How does a nanobody hold on to a surface that is part oily and part charged? On this HD domain-containing protein from Mucilaginibacter, the site mixes aromatic and aliphatic side chains with lysines, a glutamate and exposed backbone. A binder has to cover the greasy parts while finding partners for any polar groups it buries.

The target sequence: MSKAALLRDAETYVTQLLSSQLSADMHFHNMVHTRRVVAATKDIVAHSPISKSDARIVEIAAWFHDTGYCYAYAGHEDSSIAIAATFLTQQGMDEGFINKVTGCIRATQMPQNPQNLLEQILCDADLYHLSVPEYTERSALLRREWAIRLKKAYTDREWTQSNISLLTHHTYFTNYGKTVLQKRKLDNIDALLANFPK

The starting nanobody: QVQLQESGGGSVQAGGSLTLSCAASGYTFSRYAMGWFRQAPGKENEGVAAISNQFGDTTYADSVKGRFTISRDNAKDTVYLRMNSLKPEDTAIYYCASDRYMPSLNPNYDYWGQGTQVTVSS

Residues are numbered sequentially along each chain, without an antibody numbering scheme. Every structure and outcome here is a computer prediction rather than a lab measurement. Each design modifies the incumbent, the best design so far, and is compared with it. Substitutions are always in the nanobody.

Our model estimates that arginine 100 to lysine, in CDR3, leaves binding about the same. Arg100 hydrogen-bonds to the backbone of the target's Met110, while lysine finds no lasting partner. That bond appears dispensable, but the incumbent stays.

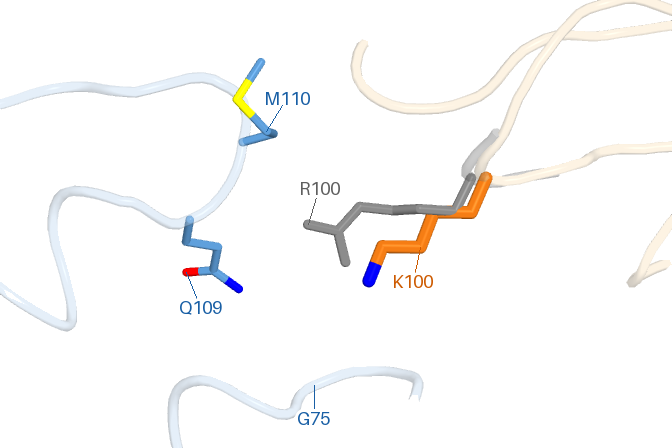
Arginine 100 to lysine near the target's Gln109 and Met110, with the old side chain gray, the new one orange and target residues blue. Only one of the repeated predictions is pictured each time, with dashes for its possible hydrogen bonds; the description keeps to bonds found in a majority of the models.

Predicted binding for the serine 104 to glutamate variant is far weaker than for the incumbent. Ser104 rests against the target's Tyr154 and hydrogen-bonds to Glu158. The variant cannot be placed reliably, plausibly because a longer, negative side chain crowds and repels Glu158.

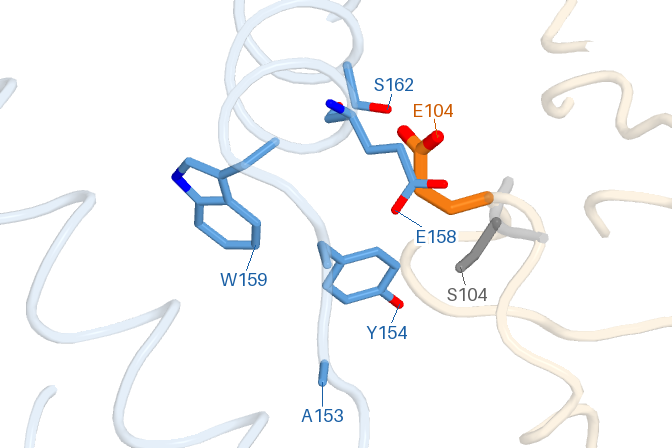
Serine 104 to glutamate, overlaid on the earlier pose beside the target's Tyr154 and Glu158.

The short version for tyrosine 101 to aspartate: likely much worse binding. The ring of Tyr101 lies against the target's Trp146, Leu150 and Lys152, and with aspartate no convincing complex emerges. A short, charged group is probably a poor cover for this largely nonpolar patch.

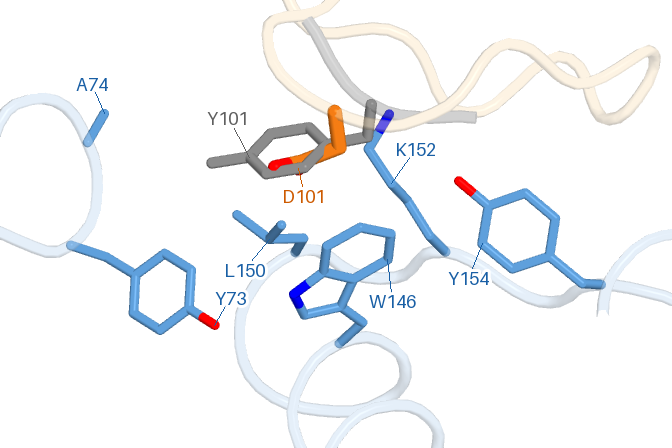
Tyrosine 101 to aspartate among the target's Trp146, Leu150 and Lys152.

Over in CDR2, our model estimates that phenylalanine 55 to threonine diminishes binding. Threonine keeps the contact with the target's His169 and adds a hydrogen bond to Ser165, but the nanobody's Met102 loses its backbone bond to the target's Tyr154. The new bond may not repay that loss and the missing ring.

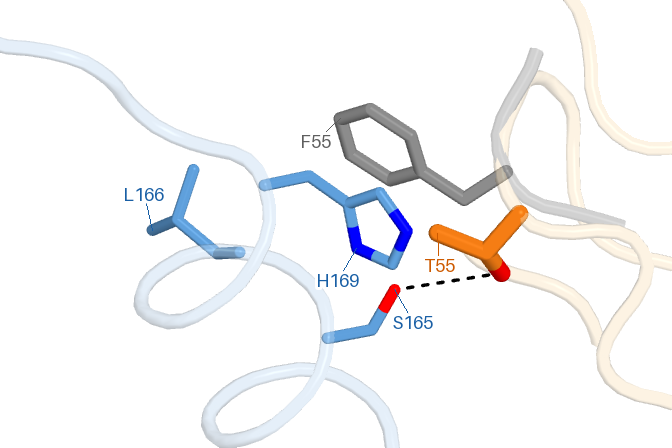
Phenylalanine 55 to threonine beside the target's Ser165, Leu166 and His169.

The aspartate 99 to tyrosine variant is predicted to bind far more weakly than the incumbent. Asp99, in CDR3, forms a salt bridge with the target's Lys152. Tyrosine removes the charge and adds bulk, and either could explain why the variant has no dependable pose.

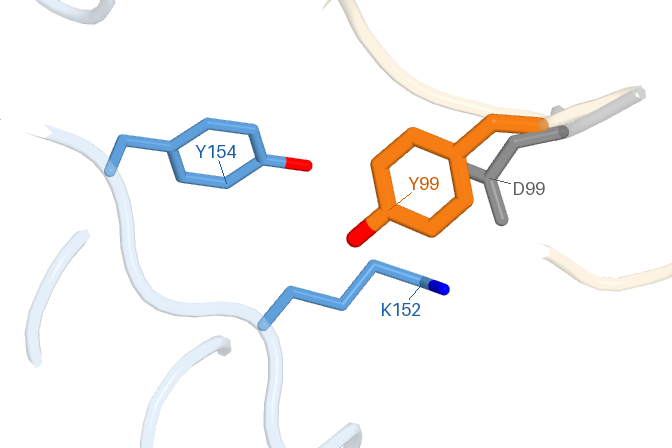
Aspartate 99 to tyrosine, overlaid on the earlier pose near the target's Lys152 and Tyr154.

For leucine 105 to arginine, the forecast is much worse binding. Leu105 hydrogen-bonds through its backbone to the target's Glu158, and the arginine variant finds no credible placement. Arginine could make the same bond and might even attract the glutamate, so the contacts leave this unexplained.

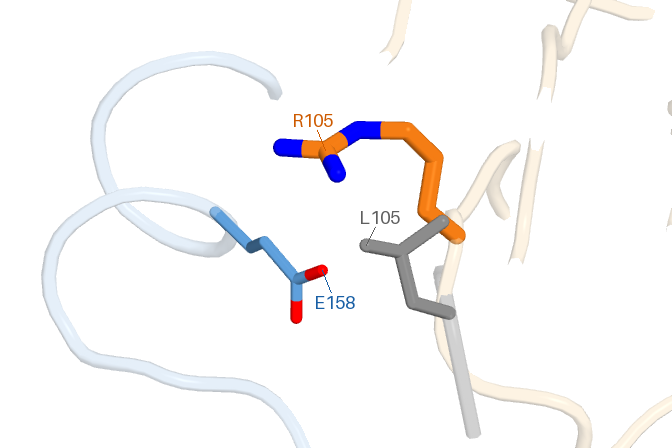
Leucine 105 to arginine beside the target's Glu158.

Our model estimates that arginine 31 to threonine, in CDR1, boosts binding. Both side chains lean on the target's Pro111, so the contacts do not show why, though a compact residue may cost less to hold still than a flexible arginine. This design becomes the incumbent.

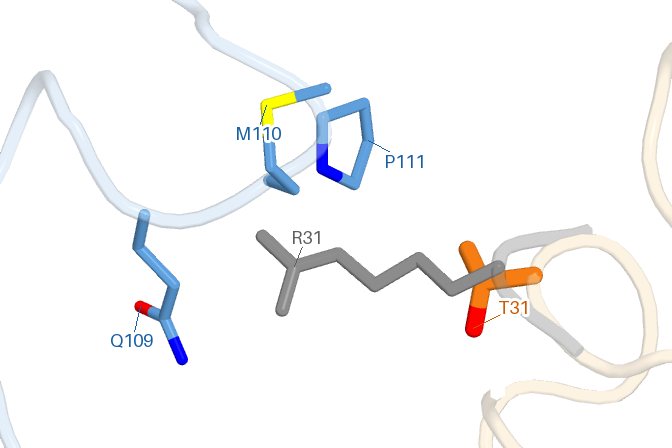
Arginine 31 to threonine near the target's Met110 and Pro111.

The next design combines phenylalanine 55 to tryptophan, methionine 102 to leucine, serine 104 to threonine and asparagine 106 to threonine. Its predicted binding is stronger than the incumbent's, and all four substitutions carry forward. Phe55 touches the target's Ser165 and His169, whereas Trp55 touches Leu166 and His169. Leu102 fills methionine's place among the target's Trp146, Tyr154, Trp159 and Ser162, keeping the backbone bond to Tyr154. Thr104 preserves serine's contacts, and position 106 stays peripheral.

The gain comes even though Thr31 leaves the target's Pro111 and Asn108 loses a bond to the backbone of the target's Lys151. The larger ring may help, but no single substitution can be credited.

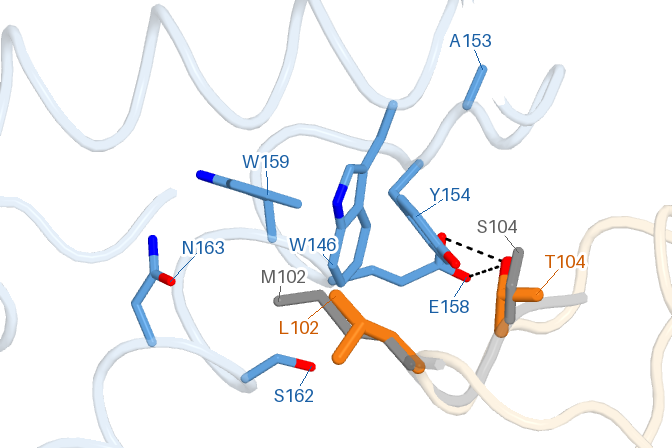
Methionine 102 to leucine and serine 104 to threonine near the target's Trp146, Tyr154, Glu158 and Trp159.

The short version for aspartate 57 to arginine: likely far worse binding. Asp57, in CDR2, accepts a hydrogen bond from the target's Ser165, and with arginine the model settles on no clear arrangement. A long, positive donor is presumably a poor substitute for a short acceptor here.

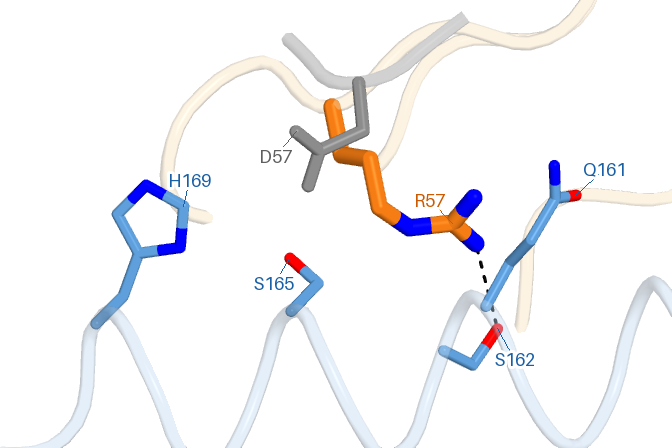
Aspartate 57 to arginine near the target's Gln161, Ser165 and His169.

Our model estimates that leucine 102 to isoleucine, proline 103 to valine, leucine 105 to threonine and aspartate 110 to glutamate together diminish binding sharply. In the incumbent, Leu102 sits among the target's aromatic rings, Pro103 grazes Glu158 and Ser162, Leu105 bonds to Glu158, and Asp110 pairs with Lys152. The variant has no trustworthy pose. Losing proline and adding three side chains that branch near the backbone may reshape CDR3, but the blame cannot be divided.

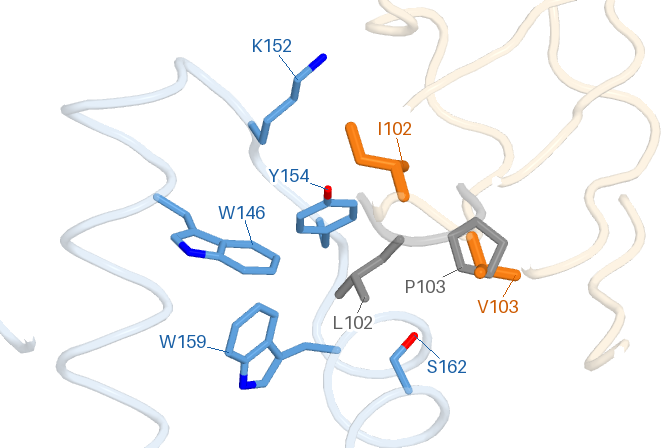
Leucine 102 to isoleucine and proline 103 to valine, overlaid on the earlier pose by the target's Trp146, Tyr154 and Trp159.

Modelled binding for the asparagine 108 to isoleucine variant is stronger than for the incumbent. Isoleucine gives up asparagine's hydrogen bond to the backbone of the target's Ala153, keeps its own backbone bond to Lys152, and nestles against Lys152 and Tyr154. Lysine's stem is hydrocarbon, so together with the tyrosine ring it probably suits a nonpolar neighbor. This design is the new incumbent.

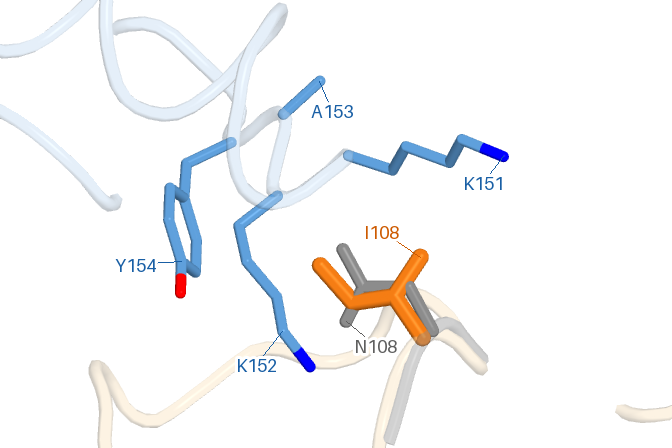
Asparagine 108 to isoleucine beside the target's Lys152, Ala153 and Tyr154.

For aspartate 57 to threonine, tyrosine 101 to leucine, threonine 106 to serine and isoleucine 108 to leucine together, expect much worse binding. Thr57 keeps the bond to the target's Ser165 and adds contact with Gln161, while positions 106 and 108 keep their partners. However, Leu101 no longer reaches the target's Leu150, and Trp55 slips off Ser165 and Leu166. Thinner packing at both spots is a plausible cause, though no substitution is isolated.

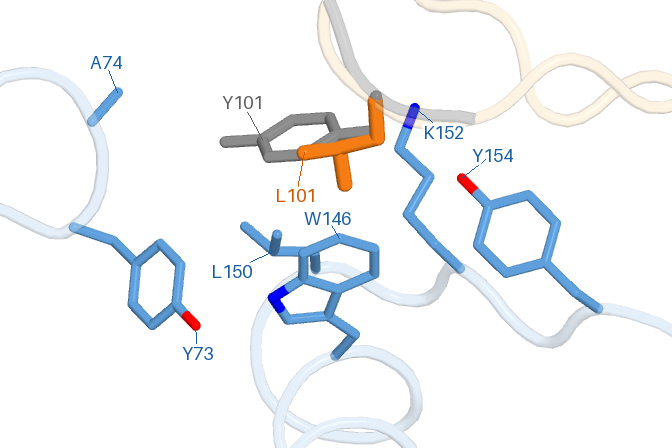
Tyrosine 101 to leucine among the target's Trp146, Leu150 and Lys152.

Our model estimates that leucine 102 to methionine, a return to the starting residue, leaves binding essentially unchanged. Both touch the target's Trp146, Tyr154, Trp159 and Ser162 and make the same backbone bond. The pocket seems to accept either, which suggests that leucine did not drive the earlier combined gain. The incumbent keeps Leu102.

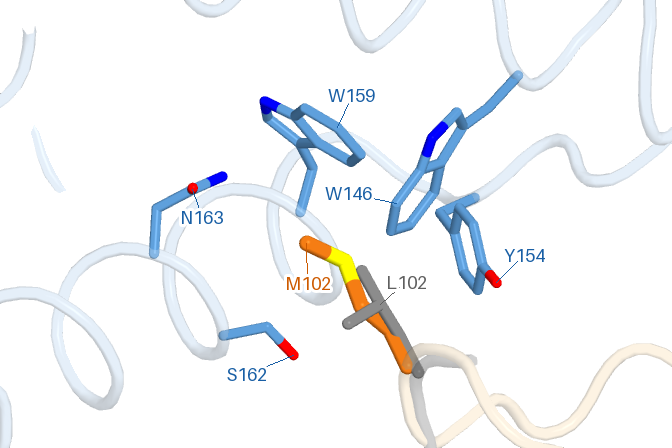
Leucine 102 to methionine among the target's Trp146, Tyr154, Trp159 and Ser162.

With tryptophan 55 to phenylalanine, arginine 100 to glutamate, tyrosine 101 to phenylalanine and threonine 106 to serine, predicted binding is lower than for the incumbent. Phe101 retains all of tyrosine's contacts, but Phe55 keeps only the target's His169, dropping Ser165 and Leu166. Positions 100 and 106 lose their faint touches on the target's Ala74 and Glu158. The smaller ring at 55 is one suspect, and the charge reversal at 100 is another.

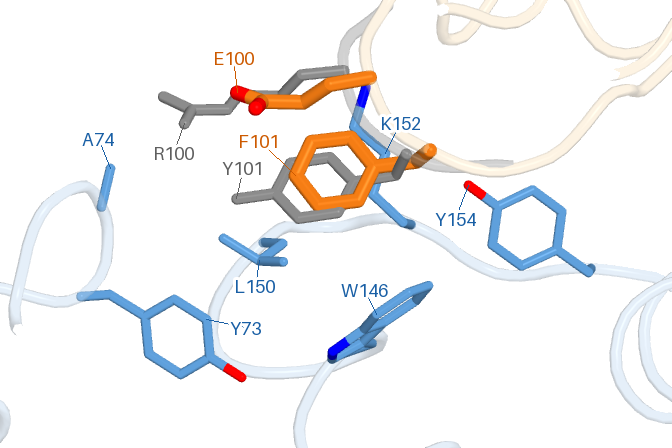
Tyrosine 101 to phenylalanine and arginine 100 to glutamate near the target's Ala74, Trp146 and Leu150.

The short version for glutamine 54 to leucine: likely worse binding. Either CDR2 side chain only brushes the target's Pro111, so the contacts offer no explanation. Leucine may simply leave an oily group exposed to water.

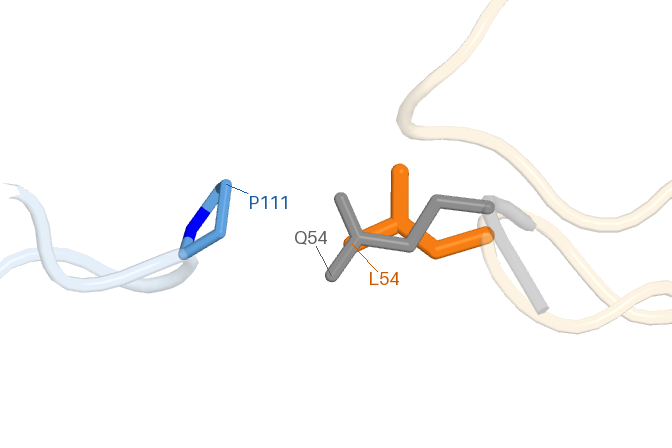
Glutamine 54 to leucine near the target's Pro111.

The best design overall is therefore the one that introduced Ile108, which also carries Thr31, Trp55, Leu102, Thr104 and Thr106. It is predicted to bind far better than the starting nanobody, with a confidently modelled interface.

Its sequence: QVQLQESGGGSVQAGGSLTLSCAASGYTFSTYAMGWFRQAPGKENEGVAAISNQWGDTTYADSVKGRFTISRDNAKDTVYLRMNSLKPEDTAIYYCASDRYLPTLTPIYDYWGQGTQVTVSS

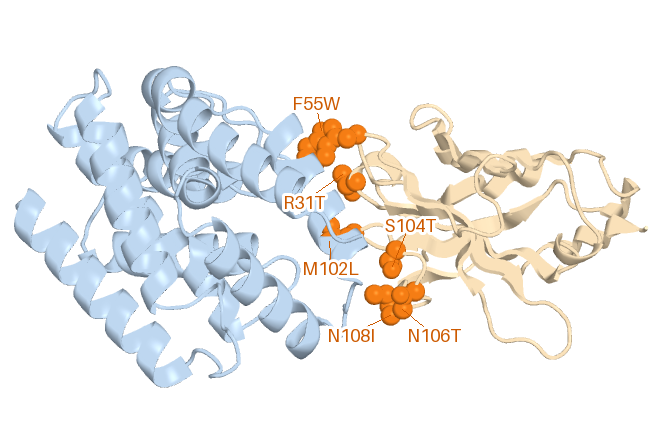
The final complex, with the target pale blue, the nanobody pale orange and side chains that differ from the start as orange spheres.

What does this target want? The predictions favor a CDR3 with a nonpolar center: an aromatic ring at 101 against the target's Trp146 and Leu150, leucine or methionine at 102 among Trp146, Tyr154 and Trp159, and isoleucine at 108 against Lys152 and Tyr154. Around that center, the nanobody's Asp99 and Asp110 pair with the target's Lys152, while a small hydroxyl side chain at 104 and the backbone at 105 bond to Glu158. In CDR2, the favored arrangement has a large ring at 55 over the target's Leu166 and His169, Asp57 bonded to Ser165, and the Thr58 backbone bonded to Gln161. In CDR1, threonine is preferred to arginine at 31.

The same predictions argue against aspartate at 101, glutamate at 104, tyrosine at 99, arginine at 57 or 105, threonine at 55 and leucine at 54. They also suggest caution with several simultaneous substitutions that alter the shape of CDR3.